The target is a DUF6088 family protein from Pseudomonadota.

Target sequence: MKNISESCFYFIAGHGKGWAFSPSDLAGRFSRQQADNLLSDLTWQGKIRRVARGMYDYPRYSELLQMTLAPDIAEVAAAYARKFGWRIEVSGESALNLLGVSTQV

Starting minibinder: NYIVIRIEPPDSNLVIVFVIEVPDNDDDEDFPYAIVIFDPENKRVIFFKPLDEDFLRFLEEEYGVDPDVIDFLILIIKLAKEEAREQ

A model of the two together, with the target as the first chain:
């Protein structure tokens, strides 16, 4: 790899299209200051998308719809959970009757 | 159609569950309804209310819901609305 920006992008791309992340997911490879600068730069280049303050994704493109797809809610939830240390579960409407917050004591 | 989000923040035994209604059509409702279950130390508080700014502030101020959780919910509601409009 020729430079730090390419290294950062390849790390992100290696997680696959649709991956959501924050600067904290770059820890261990880059300092926080490097991560902030690199993600700002990659966003400016259009290689990644800022979805909220301190939250990014590697957007998925639909050839069928001819558009960049919206962020994946499950991926964003997972990124928040990693950033803040939450245990988190996200499920669809079919799981409503089997909800994970059963309070049967 | 519902999205169920269960959050366990660190440093506590709190469990917070949001059941967020995802509209099937282009409804002009501003905020989805949610069931919020707040179970501090075996006592359960259940709300069935719109997740509007006043209710989110109430959760933060009166029940000490972490501001980061509030920010997350705001983002998830925004994304759910955008997904519904793109259908």

Every structure and binding effect described here is predicted by computation, not measured.

## Variant 1: Tyr2Ala + Pro9Lys

Tyr2Ala + Pro9Lys is predicted to bind about as well as the starting design, which remains the parent. Tyr2, on the binder's first strand, lies against target Glu93 and Leu96, whereas alanine only grazes target residues 91 to 93. Binder loop position 9 brushes target Trp86 as either proline or lysine. The tyrosine ring appears dispensable.

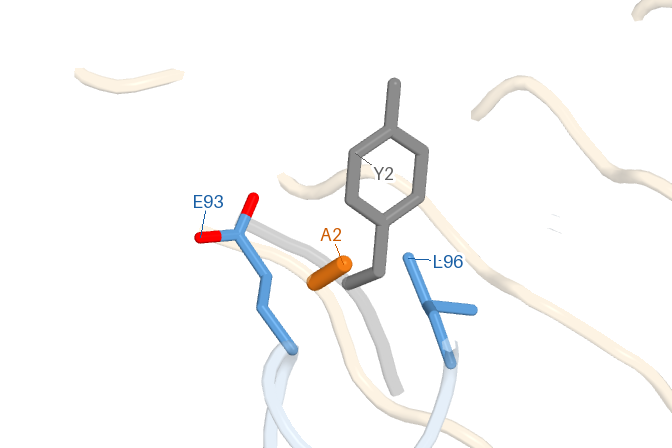
Tyr2Ala, with the old side chain in gray, the new one in orange, and target Glu93 and Leu96 in blue. Only one of the repeated predictions is pictured each time, with dashes for its possible hydrogen bonds; the discussion ignores those that don't recur across predictions.

## Variant 2: Asn1Phe + Phe72Met

Asn1Phe + Phe72Met is computed to be neutral and is not kept. Binder position 1 has no lasting target contact either way. On the binder's second helix, methionine meets the same target residues as Phe72: Ala77, Tyr80, Trp86 and Ile88. A flexible hydrophobic chain can apparently stand in for the ring on this nonpolar patch.

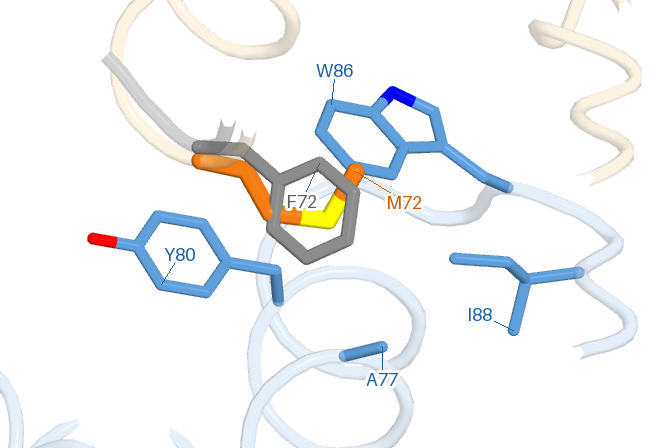
Phe72Met with target Ala77, Tyr80, Trp86 and Ile88.

## Variant 3: Arg44Leu + Val69Tyr

With Arg44Leu + Val69Tyr, the design is expected to be a weaker binder. Binder loop position 44 stays out of the interface. On the second helix, Tyr69 keeps valine's contact with target Trp86 and adds a hydrogen bond to it. The contacts don't explain the loss, though the larger ring may fit awkwardly.

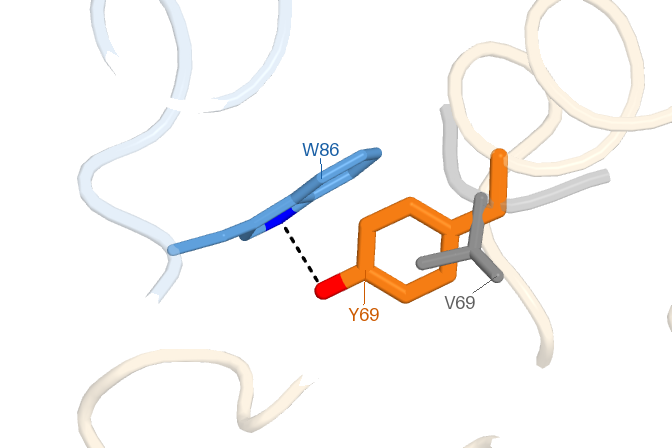
Val69Tyr beside target Trp86.

## Variant 4: Arg6Ile + Val19Asp

Arg6Ile + Val19Asp is predicted to bind worse. Binder Arg6 pairs backbone to backbone with target Glu89, a hydrogen bond that Ile6 lacks. On the binder's second strand, Asp19 trades valine's contact with target Leu96 for Ser94 and Ala95, bonding to the latter's backbone. Looser strand pairing or the cost of partly burying a charge could be responsible.

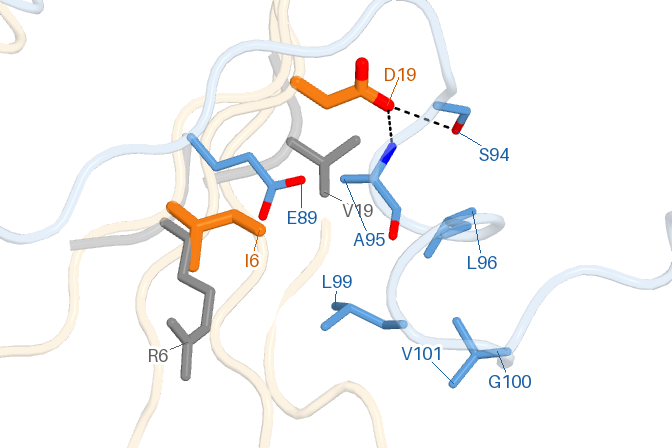
Arg6Ile and Val19Asp with target residues including Glu89, Ser94, Ala95 and Leu96.

## Variant 5: Tyr2Gln + Val69Ala

The pair Tyr2Gln + Val69Ala is computed to be unfavorable. Binder Gln2 replaces the ring's packing with a hydrogen bond to the backbone of target Ala95, while binder Ala69 still reaches target Trp86. Since losing the tyrosine is tolerated in variant 1, the smaller hydrophobic surface at 69 is a plausible cause, although glutamine could carry its own cost.

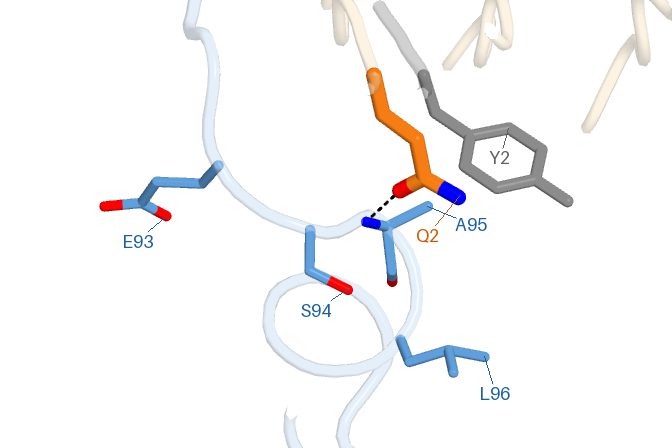
Tyr2Gln near target Glu93, Ser94, Ala95 and Leu96.

## Variant 6: Glu8Gln + Asp71Glu

Glu8Gln + Asp71Glu is predicted to bind better and becomes the parent. Binder Asp71 has no stable partner on the target, but glutamate, one methylene longer, forms a salt bridge with target Arg53. Binder Gln8 keeps the backbone hydrogen bond to target Arg87 while losing the packing against it. The added reach is a tempting explanation, but neither mutation is tested alone.

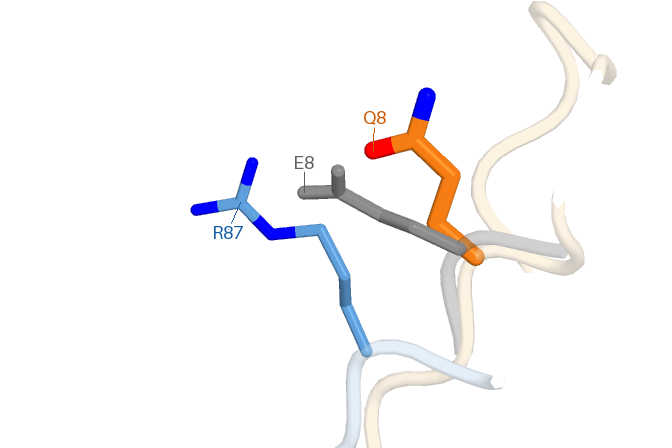
Glu8Gln next to target Arg87.

## Variant 7: Ala80Val + Glu83Gln

Ala80Val + Glu83Gln is expected to be a stronger binder, and both mutations carry forward. These positions on the second helix only skim target Ile73, before and after. Farther along, binder Glu86 gains contact with target Ala70. The end of the helix may settle differently, but the local contacts offer no clear reason for the gain.

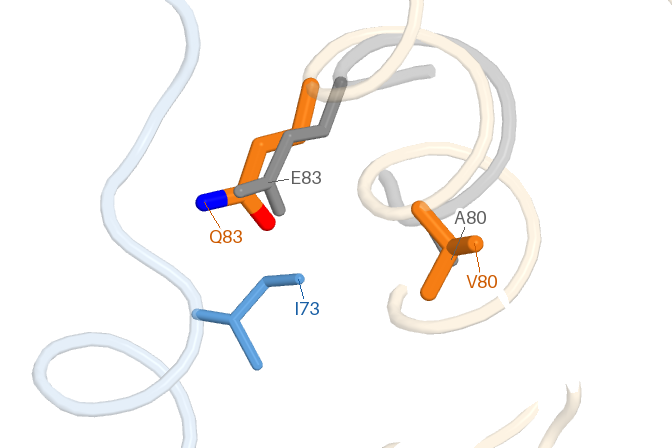
Ala80Val and Glu83Gln with target Ile73.

## Variant 8: Phe72Tyr + Ile76Glu

Phe72Tyr + Ile76Glu is predicted to bind far worse. In the parent, binder Phe72 sits among target Ala77, Tyr80, Trp86 and Ile88, and binder Ile76, a helical turn away, lightly contacts target Ile73. The variant cannot be placed reliably on the target. A hydroxyl and a carboxylate both prefer water or polar partners, so either could be costly on this hydrophobic face.

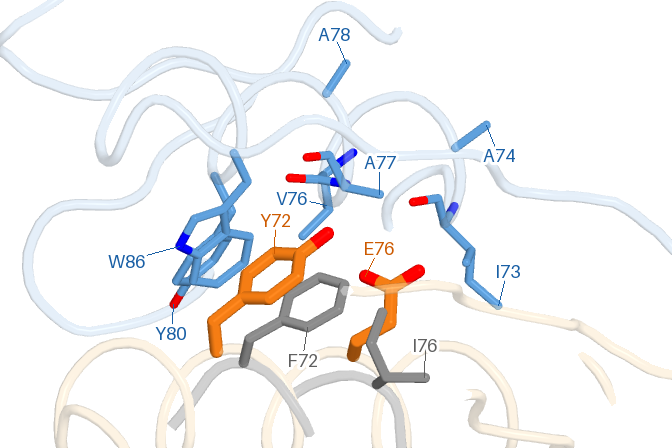
Phe72Tyr and Ile76Glu overlaid on the parent's pose, with target residues including Ile73, Ala77, Tyr80 and Trp86.

## Variant 9: Ile35Leu + Ile37Phe

Predicted binding is essentially unchanged by Ile35Leu + Ile37Phe, so the parent stays. Both positions lie on the binder's third strand. Although Ile37 contacts target Val101 in the starting design, neither position engages the target consistently in the parent or this variant, which may be why the hydrophobic swaps matter little.

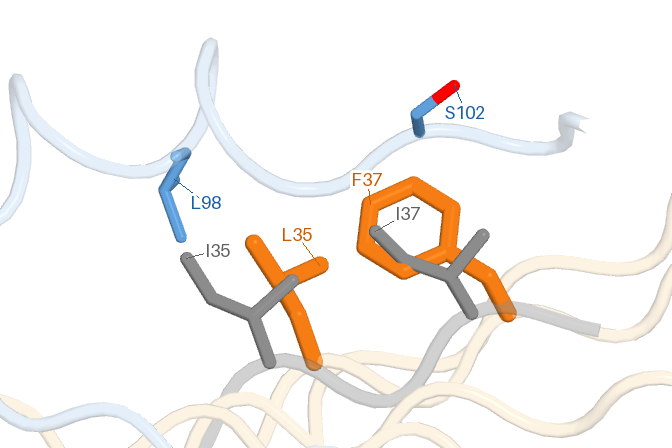
Ile35Leu and Ile37Phe with target Leu98 and Ser102.

## Variant 10: Ile3Leu + Glu71Asp

Ile3Leu + Glu71Asp is expected to bind much like the parent and is not retained. On the binder's first strand, Leu3 firms up isoleucine's glancing contact with target Ile73. Binder Glu71 only brushes target Arg53 and Tyr80 in this parent, and aspartate keeps just the light touch on Tyr80. The salt bridge from variant 6 may therefore be dispensable, or the two mutations may offset each other.

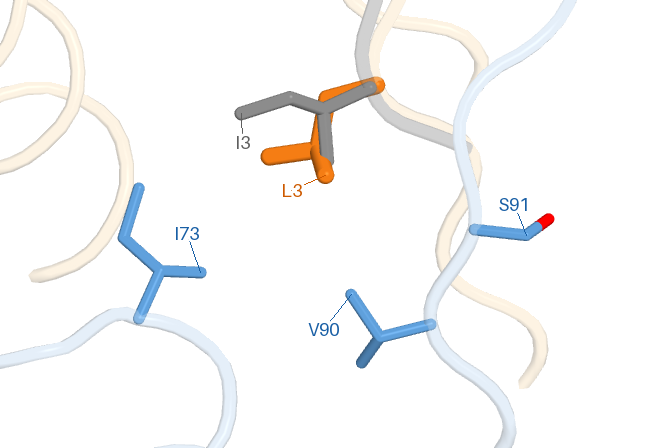
Ile3Leu with target Ile73, Val90 and Ser91.

## Variant 11: Asp68Ala + Glu86Met

The computed effect of Asp68Ala + Glu86Met is neutral, leaving the parent in place. Binder position 68 rests against target Phe84 with or without its carboxylate. At the helix end, binder Glu86 contacts target Leu69 and Ala70 and hydrogen-bonds to the Ala70 backbone, while methionine lies against target Met67 instead. The two arrangements seem interchangeable.

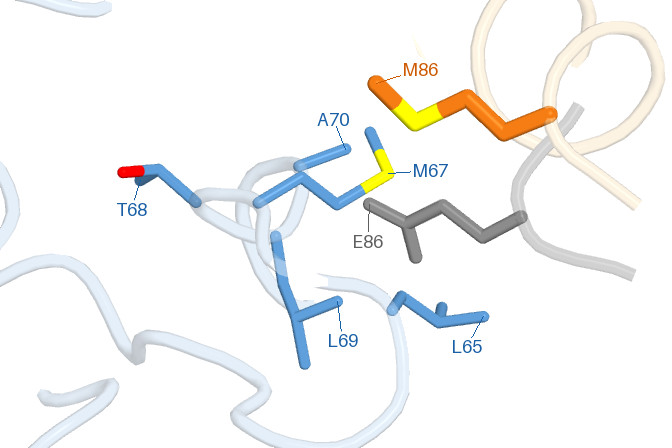
Glu86Met beside target Leu65 and Met67 through Ala70.

## Variant 12: Val4His + Pro10Val

Val4His + Pro10Val is computed to be strongly unfavorable. Binder His4 keeps valine's backbone bond to target Ser91, adds one to Val90 and contacts target Glu89 and Ala95. However, the binder shifts, its Val10 loses proline's contact with target Gly85, and the hydrogen bonds from binder Gln8 to target Arg87 and binder Glu86 to target Ala70 disappear. Local gains apparently cannot make up for a disturbed overall fit.

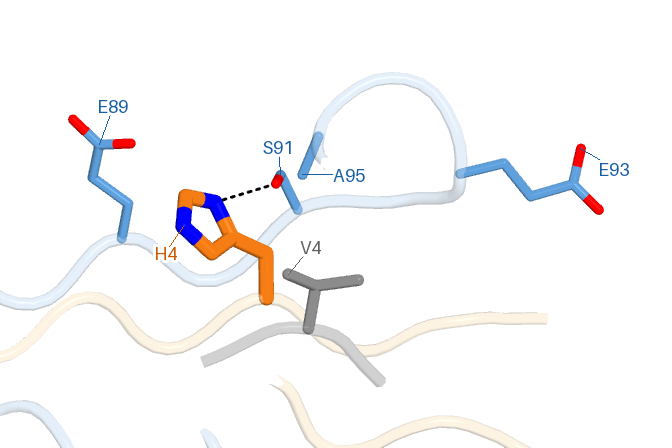
Val4His with target Glu89, Ser91, Glu93 and Ala95.

## Variant 13: Phe72Ile + Leu79Ala

Phe72Ile + Leu79Ala is expected to be a much weaker binder. The parent sets Phe72 against the target patch around Tyr80 and Trp86, and Leu79 against target Pro71, Ile73 and Val76. No dependable model of the new complex emerges. Isoleucine is shorter than phenylalanine and alanine lacks most of leucine's bulk, so both sites may be underfilled.

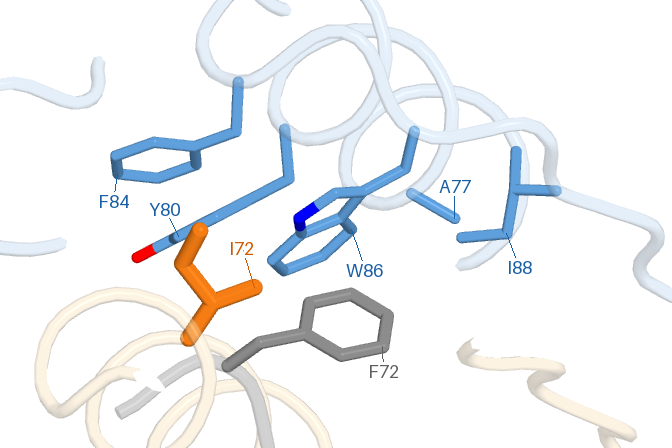
Phe72Ile overlaid on the parent's pose, with target Ala77, Tyr80, Phe84, Trp86 and Ile88.

## Variant 14: Ile37Leu + Leu79Trp

With Ile37Leu + Leu79Trp, the design is predicted to bind worse. Binder position 37 still has no regular target contact. Trp79 retains leucine's contacts with target Pro71 and Val76 but exchanges Ile73 for Val51. Binder Glu86 also releases target Ala70, which binder Gln83 now touches. The bulky indole may be nudging the helix end out of place.

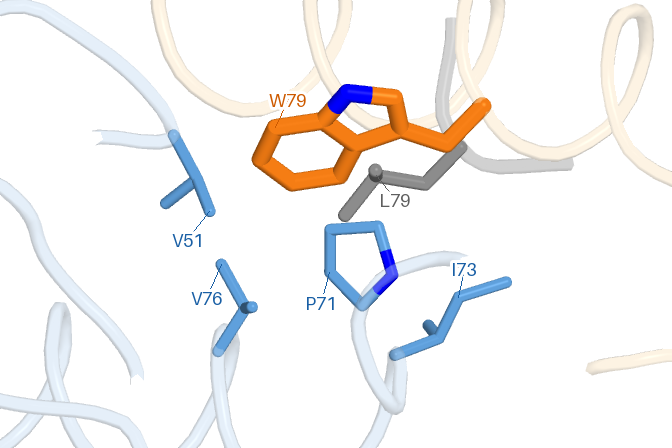
Leu79Trp among target Val51, Pro71, Ile73 and Val76.

## Variant 15: Ile35Asn + Glu86Pro

Ile35Asn + Glu86Pro is computed to be unfavorable. Binder Pro86 loses glutamate's hold on target Leu69 and Ala70, and proline tends to disrupt helices. Binder position 35 remains outside the interface, but a polar residue there could destabilize the fold. Either mutation might account for the loss.

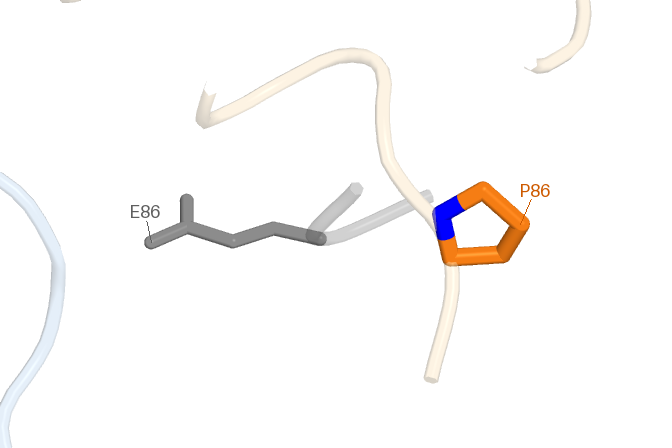
Glu86Pro with the parent overlaid on the new pose and no target residue near enough to draw.

## Variant 16: Pro9Glu + Leu79Ile

Pro9Glu + Leu79Ile is expected to be a stronger binder and takes over as the parent. Binder Glu9 settles against target Trp86, which proline only grazes. Ile79 keeps leucine's target partners, Pro71, Ile73 and Val76. Elsewhere, binder Tyr2 gains a backbone bond with target Glu93, and binder Phe72 and Leu75 reach target Val76 and Val51, respectively. Strand and helix both seem better seated, though the credit cannot be divided.

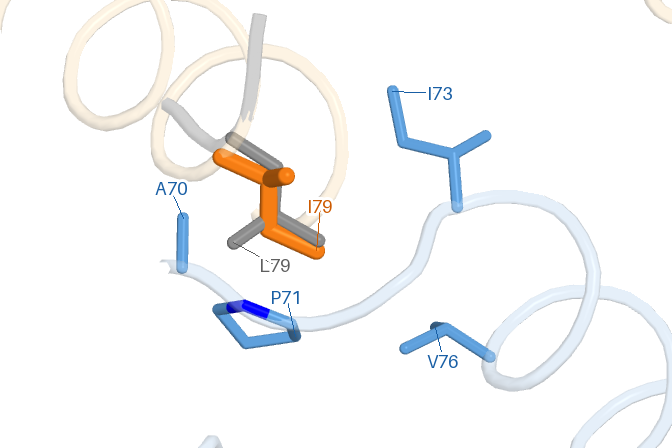
Leu79Ile among target Ala70, Pro71, Ile73 and Val76.

## Variant 17: Pro10Lys + Glu86Gln

Pro10Lys + Glu86Gln is predicted to bind about equally well and is not adopted. Binder Lys10 contacts target Gly85 as proline does. Binder Gln86 preserves glutamate's contacts with target Met67, Leu69 and Ala70 and adds a hydrogen bond to the backbone of target Thr68. That bond may merely replace one to water.

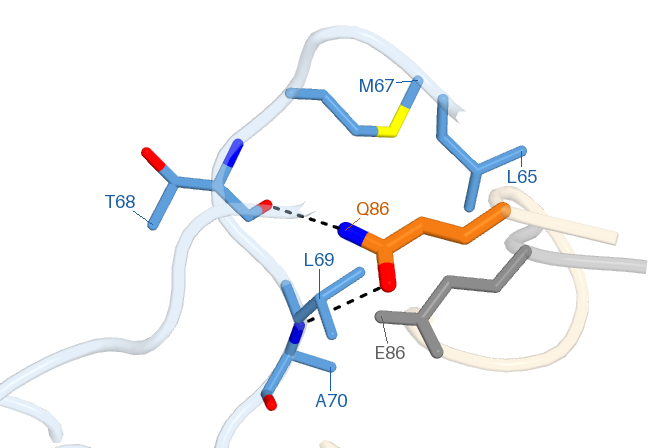
Glu86Gln beside target Leu65 and Met67 through Ala70.

## Variant 18: Phe72Ser + Leu75Asn

Phe72Ser + Leu75Asn is computed to be highly unfavorable. In the parent, binder Phe72 covers target Val76, Ala77, Tyr80, Trp86 and Ile88, and binder Leu75 extends that cluster to target Val51 and Ala52. The variant's placement is too uncertain to assign contacts. Smaller, polar side chains probably leave this surface without a hydrophobic partner, and the parent is retained.

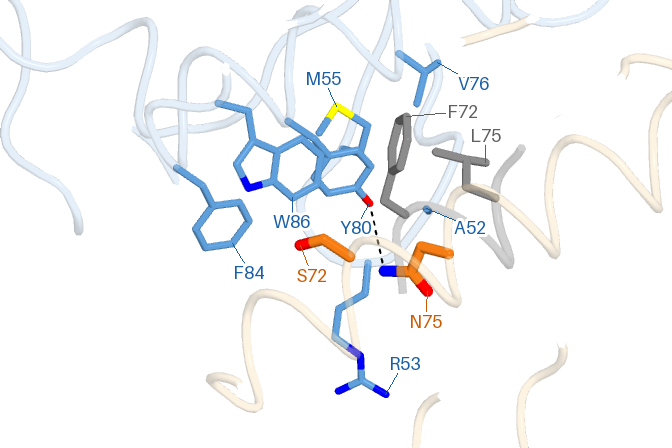
Phe72Ser and Leu75Asn with target residues including Ala52, Val76, Tyr80 and Trp86.

## What this target wants from a binder

The best design is variant 16, which is predicted to bind far better than the start and has a confidently modelled interface. It carries Glu8Gln + Pro9Glu + Asp71Glu + Leu79Ile + Ala80Val + Glu83Gln.

Final sequence: NYIVIRIQEPDSNLVIVFVIEVPDNDDDEDFPYAIVIFDPENKRVIFFKPLDEDFLRFLEEEYGVDPDVIEFLILIIKIVKEQAREQ

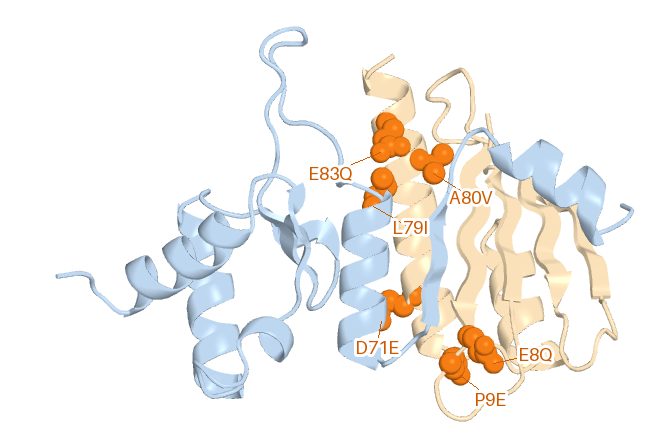
The final complex, with the target in pale blue, the binder in pale orange and the mutated side chains as orange spheres.

The predictions favor a strand that pairs with the target, alongside a helix with a hydrophobic face. Binder positions 2, 4, 6 and 8 make backbone hydrogen bonds to target Glu93, Ser91, Glu89 and Arg87, while binder Ile5 and Ile7 cover target Trp86, Ile88 and Val90. Keeping Val4 and Arg6 looks safest for this pairing.

On the binder's helix, the models favor phenylalanine or methionine at 72, leucine at 75, isoleucine at 76, a medium aliphatic residue such as isoleucine at 79, and valine at 69. Polar or smaller replacements on this face, and oversized ones at 69 or 79, all occur in variants with weaker predicted binding.

The edges are more forgiving. Binder Glu71 can reach target Arg53, and binder position 86 accepts glutamate, glutamine or methionine. The predictions argue against proline there and against polar residues at binder positions 19 and 35. Because every mutation is tested with a partner, these single-position preferences remain inferences.